# Changing a minibinder against a head-tail adaptor protein

The target is a head-tail adaptor protein from Pseudomonadota.

Target sequence: MAIDWDADVLGPVMGVFGEGNIGVPASLPIYRPRSGVPFTLTDAVFDAQYQRLVPQGDGSEISTSSPALGVRAAVFTAAGRPLPAQGDRVLIPSTGKLYKVMDIQPDSHGHIVLVLVEAAR

Starting binder sequence: SMKELIEADFLRRFRQILADFKREEAELEKKGSKEGIMAAKADFYRQVAELIDSHAEKMAANQ

Predicted structure:
């Protein structure tokens, strides 16, 4: 059998570095889709200072940082939930702050980077 | 096939790295050592990165 990179490798690795502890549900991020029903989110890796290159209008790029949340698409689809969308919100208990999804950057093997901004409510 | 053996070896080694980390993590939690846990996570990441690099080389050499 070929390696299932998402289930065999990515999932366990994100479990090691993920926000919160599955045995302490209050420590897990709470994902709030625009359409509705909040749920707790597992295997999510929060980076308060995610570095990315932003193209400028003159062809150059600058490095910028913003909060970001790495998630597995499988966590959404296995639970029958829509994939992340712009405008969704997520509460990160470790910071005590609510964030809004500003950009969605799919990556290989079912990983998605959600670029965030702090939200008031 | 050789590809299947290489992939099985990768999963075996990855699972060993993970199991060793979980054992060390449990011991460090008993001691209350947050600094030790952070160091163990860094070692875990380094070992996985090295294993992935080694795997890529083996797959390339056995195409």
């Amino acid at each position: 059998m070929a390696i299932d990179w998402d289930a065999d490798v990515l999932g366990p690795v994100m479990g090691v570095f993920g926000e919160g502890n599955i045995g302490v549900p209050a420590s897990l991020p709470i994902y709030r889709p625009r359409s509705g029903v909040p749920f707790t989110l597992t295997d999510a890796v929060f980076d308060a200072q995610y570095q990315r290159l932003v193209p400028q209008g003159d062809g150059s790029e600058i490095s910028t940082s913003s909060p970001a949340l790495g998630v597995r698409a499988a966590v959404f689809t296995a639970a029958g939930r829509p994939l992340p969308a712009q405008g969704d919100r997520v509460l990160i208990p470790s910071t005590g702050k609510l964030y809004k999804v500003m950009d969605i950057q799919p990556d290989s093997h079912g990983h998605i980077v959600l670029v965030l901004v702090e939200a008031a409510r | 096939s050789m590809k299947e053996l290489i992939e099985a070896d990768f999963l075996r080694r990855f699972r060993q790295i993970l199991a060793d980390f979980k054992r060390e993590e449990a011991e460090l939690e008993k001691k209350g050592s947050k600094e030790g846990i952070m160091a163990a996570k860094a070692d875990f990441y380094r070992q996985v990165a090295e294993l992935i690099d080694s795997h890529a080389e083996k797959m390339a050499a056995n195409q």

All structures and binding outcomes here are computed, not measured.

## 1. E7N/K41G

Change: E7N/K41G. Predicted effect on the binder's hold on the target: far looser than at the start. The binder's Glu7, in helix 1, originally rests against target Ile3. Its Lys41, in helix 2, lies against target Val16 and Phe17 and hydrogen-bonds to the Val16 backbone. The mutant cannot be placed reliably, and shortening either side chain could be responsible.

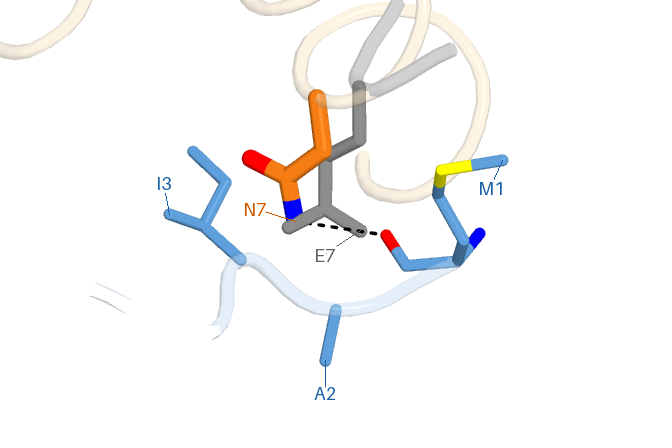
E7N, with the old side chain gray, the new one orange, and target Met1, Ala2 and Ile3 blue. These views use one predicted model apiece and draw its polar contacts as dashes; the text counts only contacts that most of the models share.

## 2. F14M

In the F14M mutant, predicted recognition of the target is better, making this the best design so far. Phe14, in binder helix 1, meets target Val9, Pro12 and Val13, whereas the flexible methionine only grazes Asp8 and Pro12. Binder His55 gains contact with target Ile3, but the contacts do not clearly explain the improvement.

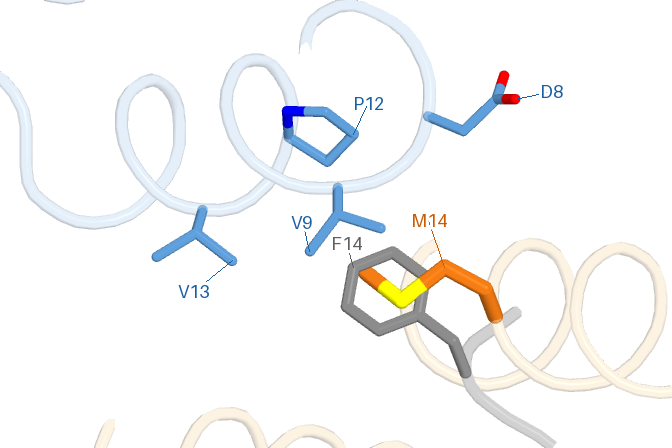
F14M beside target Asp8, Val9, Pro12 and Val13.

## 3. L11V/V48A

There is reason to expect that L11V/V48A makes binding much weaker than in the best design so far. Binder Leu11 sits against target Met1, Ile3 and Asp8, while binder Val48 brushes target Val13. No dependable complex emerges, perhaps because the smaller side chains leave gaps.

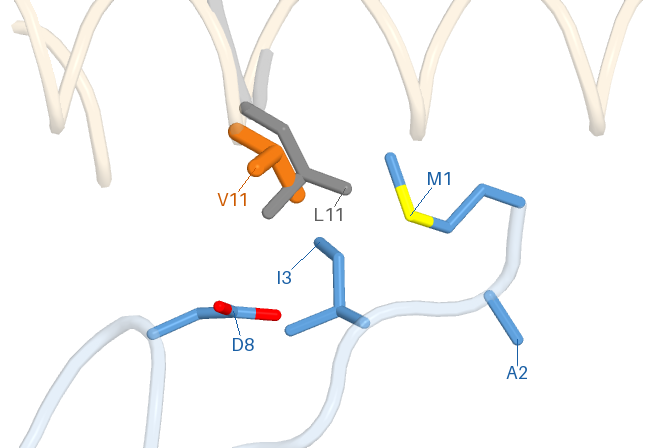
L11V beside target Met1, Ala2, Ile3 and Asp8.

## 4. L18F

Change: L18F. Predicted hold on the target: looser. Leu18, in binder helix 1, touches target Pro12, and phenylalanine reaches Val16 as well. Despite the added contact, the rigid ring may fit this part of the target helix less comfortably.

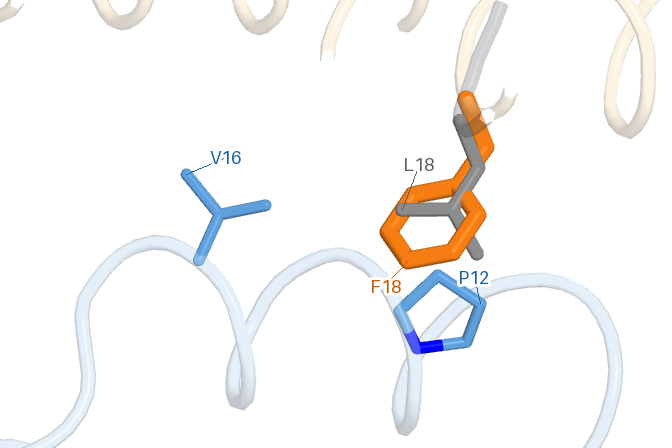
L18F beside target Pro12 and Val16.

## 5. E7R/F10Y

In the E7R/F10Y mutant, predicted recognition is far poorer, and the binder's placement is uncertain. Arginine reverses the charge of binder Glu7 beside target Ile3. Tyrosine adds a hydroxyl to binder Phe10, which nestles against target Ile3, Trp5 and Val9. Burying a polar group there could be costly, though either change may be at fault.

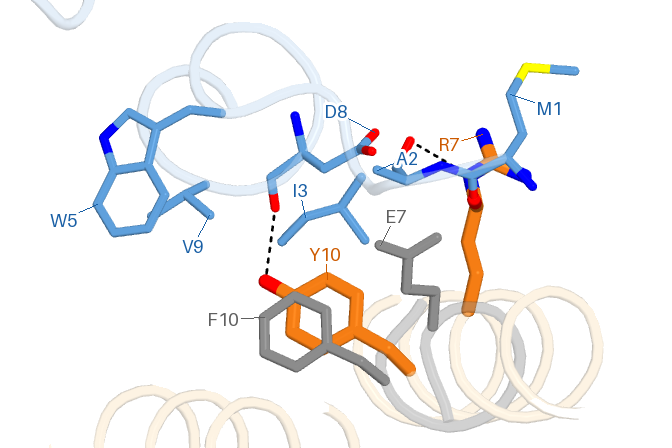
E7R/F10Y with target residues including Ile3, Trp5 and Val9.

## 6. R15Y

R15Y is expected to make binding weaker. Arg15, in binder helix 1, only skims target Met1, while tyrosine lies against target Asp8 and hydrogen-bonds to it. The new bond may not make up for losing a positive charge near this acidic stretch of the target.

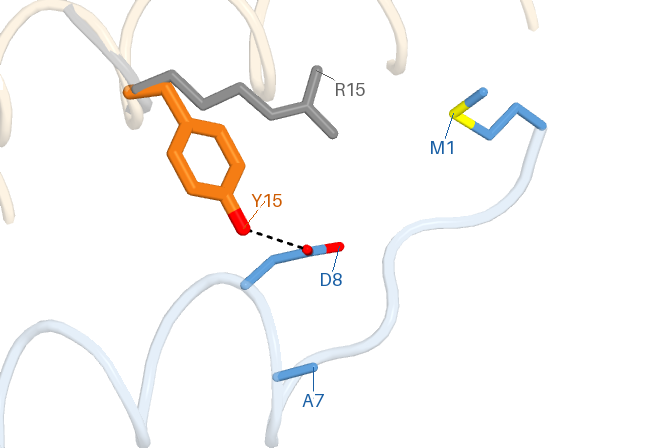
R15Y beside target Met1, Ala7 and Asp8.

## 7. R15Y/H55Y

Change: R15Y/H55Y. Predicted hold on the target: looser. Binder Tyr15 again bonds to target Asp8. In binder helix 2, His55 touches target Ile3, and the larger tyrosine also reaches Trp5. That extra aromatic contact does not rescue R15Y.

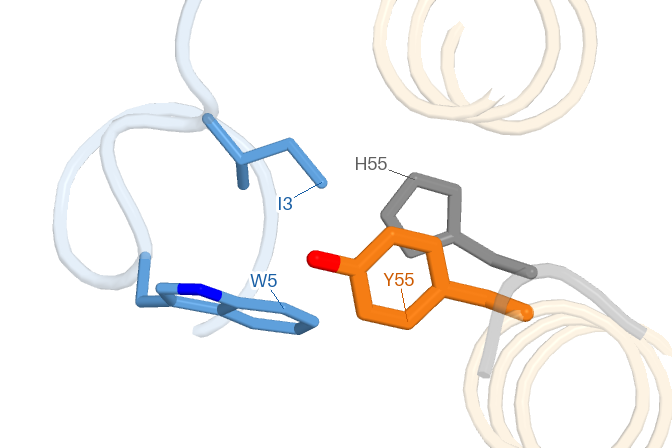
H55Y beside target Ile3 and Trp5.

## 8. E7P/K41Q

In the E7P/K41Q mutant, computed recognition is much poorer, with no trustworthy bound arrangement. Proline may distort binder helix 1 where Glu7 meets target Ile3. Glutamine lacks the charge and reach that binder Lys41 brings to target Val16 and Phe17.

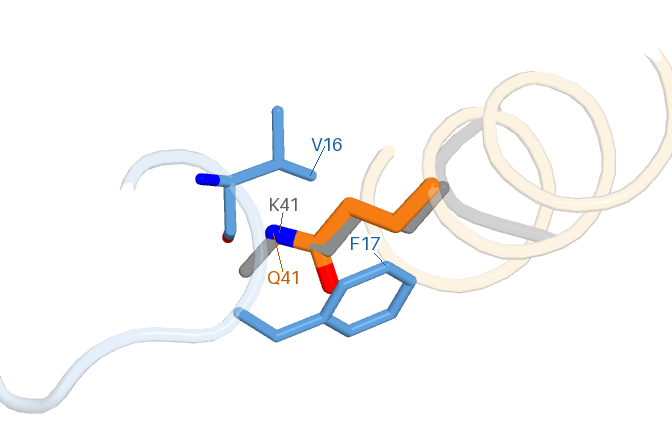
K41Q, overlaid on the earlier design's pose, beside target Val16 and Phe17.

## 9. E24L

There is reason to expect that E24L makes binding neither appreciably stronger nor weaker. Neither glutamate nor leucine keeps a lasting contact with the target from this site in binder helix 1, which probably explains the tolerance. The change is not kept.

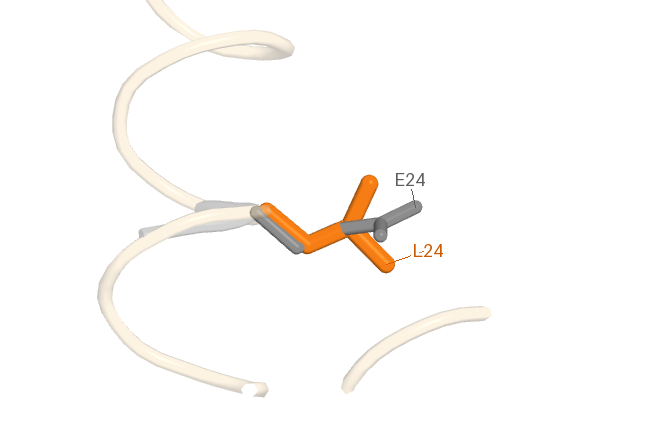
E24L, with no target residue near enough to draw.

## 10. F21Y/K41R

Change: F21Y/K41R. Predicted hold on the target: far looser. Binder Tyr21 touches target Val16, as phenylalanine does. Binder Arg41 stays against target Val16 and Phe17 but loses lysine's hydrogen bond to the Val16 backbone. Positive charge alone may be insufficient here, although the tyrosine hydroxyl could also contribute.

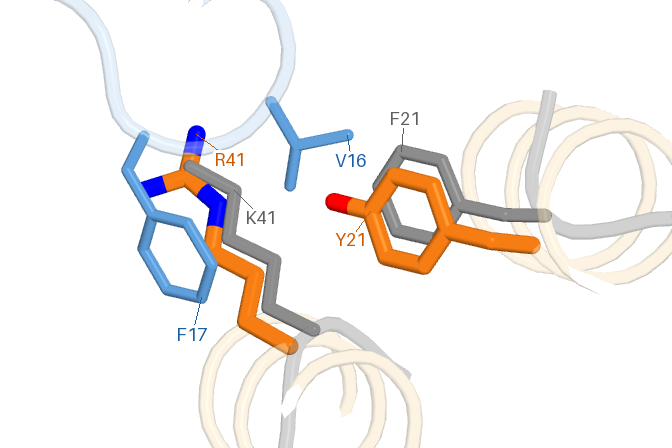
F21Y/K41R beside target Val16 and Phe17.

## 11. L11F

In the L11F mutant, predicted recognition is far poorer. Binder Leu11 fits against target Met1, Ile3 and Asp8, but with phenylalanine the binder finds no convincing position. Both side chains are hydrophobic, so this site appears to select for size and shape.

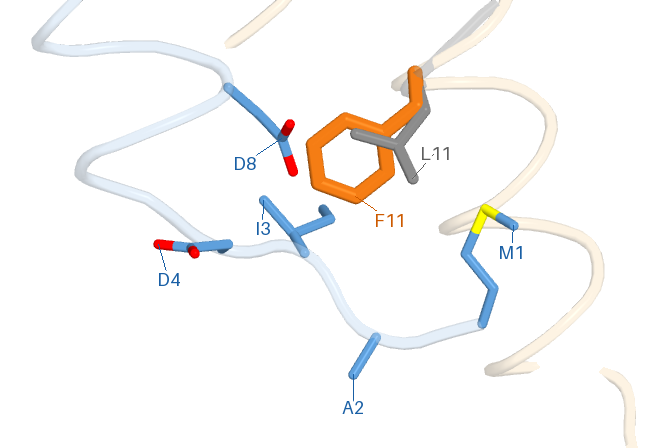
L11F, overlaid on the earlier design's pose, with target residues including Met1, Ile3 and Asp8.

## 12. F10Y/K41F

F10Y/K41F is expected to make binding much weaker, and the modelled complex is unreliable. Binder Tyr10 again brings a hydroxyl to the site facing target Ile3, Trp5 and Val9. The ring of binder Phe41 cannot replace lysine's hydrogen bond to target Val16. Either could explain the loss.

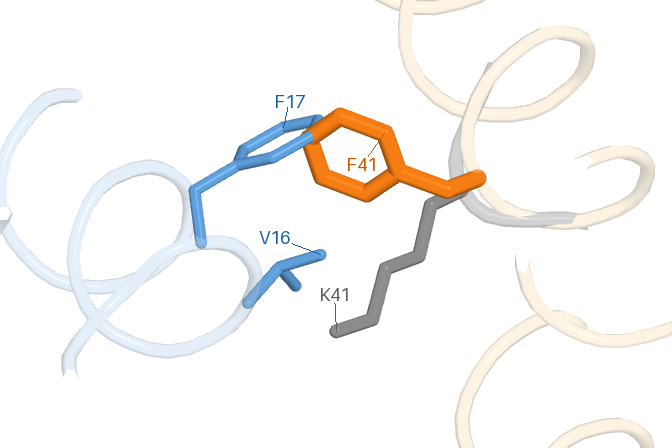
K41F, overlaid on the earlier design's pose, beside target Val16 and Phe17.

## 13. R15N

Change: R15N. Predicted hold on the target: far looser, with no clear binding position. The faint contact between binder Arg15 and target Met1 does not explain so large a loss. As with R15Y, the missing charge may matter, and asparagine also tends to destabilize helices.

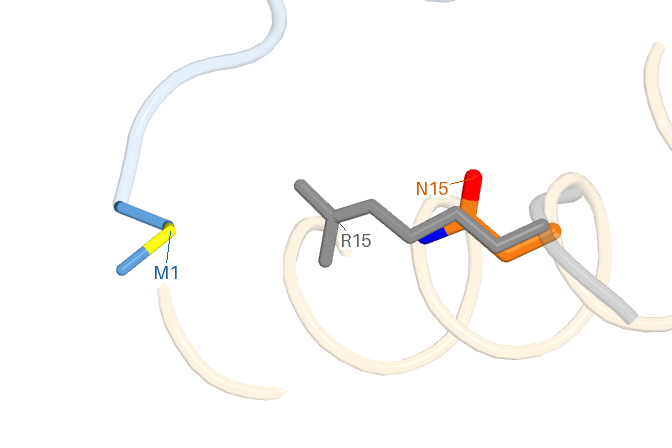
R15N beside target Met1.

## 14. L18W/E29T

In the L18W/E29T mutant, modelled recognition is much poorer, and the new contacts are uncertain. Beforehand, binder Leu18 rests on target Pro12 and binder Glu29 just reaches target Asn21. Tryptophan may be too bulky, in keeping with L18F, but threonine could also unsettle binder helix 1.

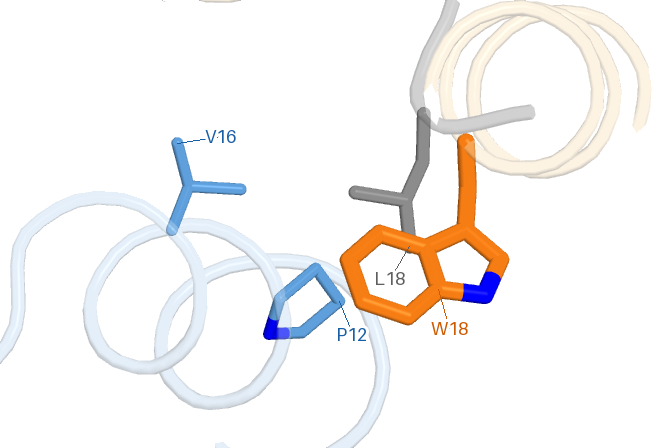
L18W beside target Pro12 and Val16.

## 15. M14F/A49T

There is reason to expect that M14F/A49T makes binding much stronger, and it becomes the best design so far. The restored binder Phe14 trades methionine's glancing contacts for packing against target Val9, Pro12 and Val13. In binder helix 2, Ala49 has no stable partner, whereas the larger threonine reaches target Ile30 and Thr40.

The binder also shifts. Its Tyr45 gains target Val13, Ile22 and Ser27, while its Leu11, Leu18 and His55 let go of target Asp8, Pro12 and Ile3, respectively. Because M14F undoes the earlier change, this design differs from the start only by A49T. Threonine therefore accounts for the gain over the start, perhaps by anchoring helix 2.

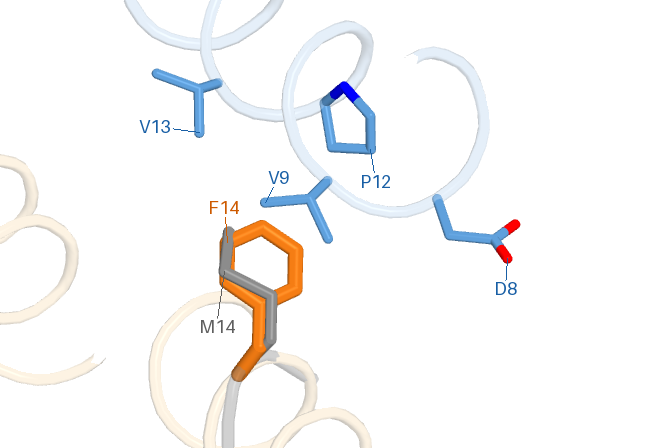
M14F, with the old binder overlaid on the new pose, beside target Asp8, Val9, Pro12 and Val13.

## 16. F10L/K41N

Change: F10L/K41N. Predicted hold on the target: far looser, without a credible complex. Leucine offers less surface than binder Phe10 to target Ile3, Trp5 and Val9. Asparagine may be too short to reproduce the bond from binder Lys41 to the target backbone.

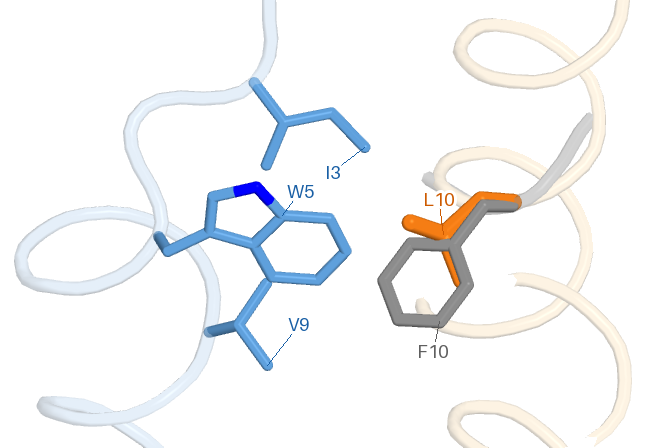
F10L, overlaid on the earlier design's pose, beside target Ile3, Trp5 and Val9.

## 17. A42M/D53N

In the A42M/D53N mutant, predicted recognition is better, and both changes are kept. Binder Met42 touches target Val24, as alanine does. Binder Asn53 preserves aspartate's packing and hydrogen bonds with target Thr40, at both backbone and side chain. Binder Tyr45 loses target Ile22. These contacts leave the gain unexplained, though methionine's larger surface or removing a negative charge near an acidic target might help.

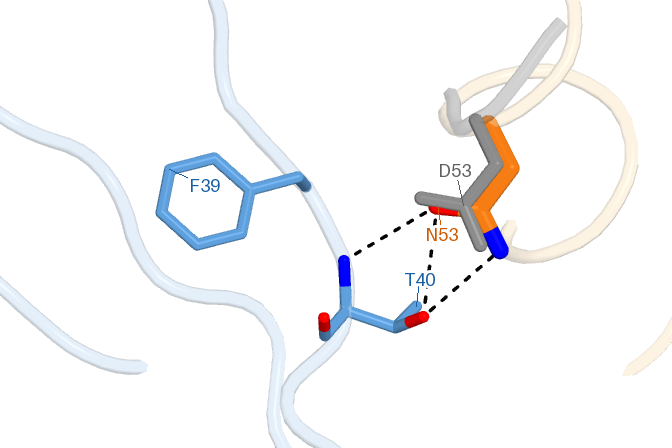
D53N beside target Phe39 and Thr40.

## 18. M42I/Y45L

M42I/Y45L is expected to make binding much weaker. Binder Ile42 loses methionine's contact with target Val24. Binder Tyr45 lies among target Val13, Phe17, Val24, Ser27, Ile30, Leu91 and Pro93 and hydrogen-bonds to the Leu28 backbone, while its leucine replacement keeps only Phe17.

The binder shifts, parting its Thr49 from target Ile30 and Thr40, and its Ile52 from target Ile30. New packing of binder Leu11 on target Asp8, and of binder Lys41 and Phe44 on target Phe17, does not compensate. Losing tyrosine seems the likelier cause, but neither change is tested alone.

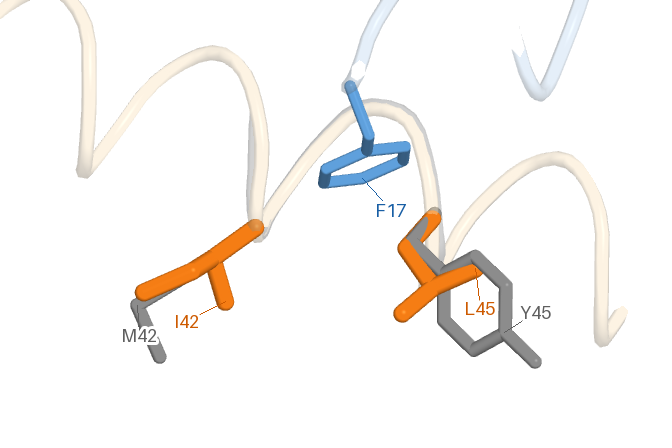
M42I/Y45L, with the old binder overlaid on the new pose, beside target Phe17.

## The final design

The best design overall is mutant 17, which carries A42M/A49T/D53N relative to the start. It is predicted to bind far better, through a confidently modelled interface.

Final binder sequence: SMKELIEADFLRRFRQILADFKREEAELEKKGSKEGIMAAKMDFYRQVTELINSHAEKMAANQ

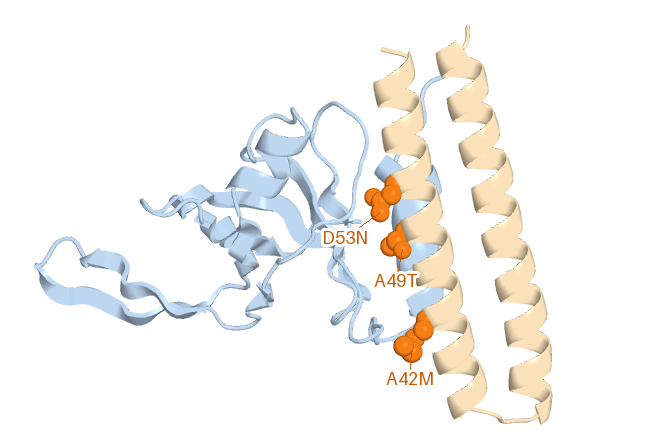
The final complex, with the target pale blue, the binder pale orange and side chains that differ from the start as orange spheres.

## What this target wants from a binder

On binder helix 1, the predictions favor hydrophobic side chains: Phe10 against target Ile3, Trp5 and Val9, Leu11 against target Ile3, and Phe21 against target Val16. Binder Phe14 covers target Val9, Pro12 and Val13. Methionine there does better in the starting design but is untested alongside Thr49.

On binder helix 2, they favor packing combined with hydrogen bonds. Lys41 bonds to the backbone of target Val16 and Phe17, Tyr45 fills a largely hydrophobic site and bonds to target Leu28, and Asn53 bonds to target Thr40. The binder's small, branched Thr49, against target Ile30 and Thr40, is the best-supported gain. Binder Met42, Phe44, Ile52, His55 and Met59 cover hydrophobic target residues around these anchors.

The predictions disfavor phenylalanine at binder positions 11 and 18, and tyrosine or asparagine in place of Arg15, even where contacts are added. They also argue for keeping binder Glu7, Phe10, Lys41 and Tyr45, although that evidence comes only from paired changes.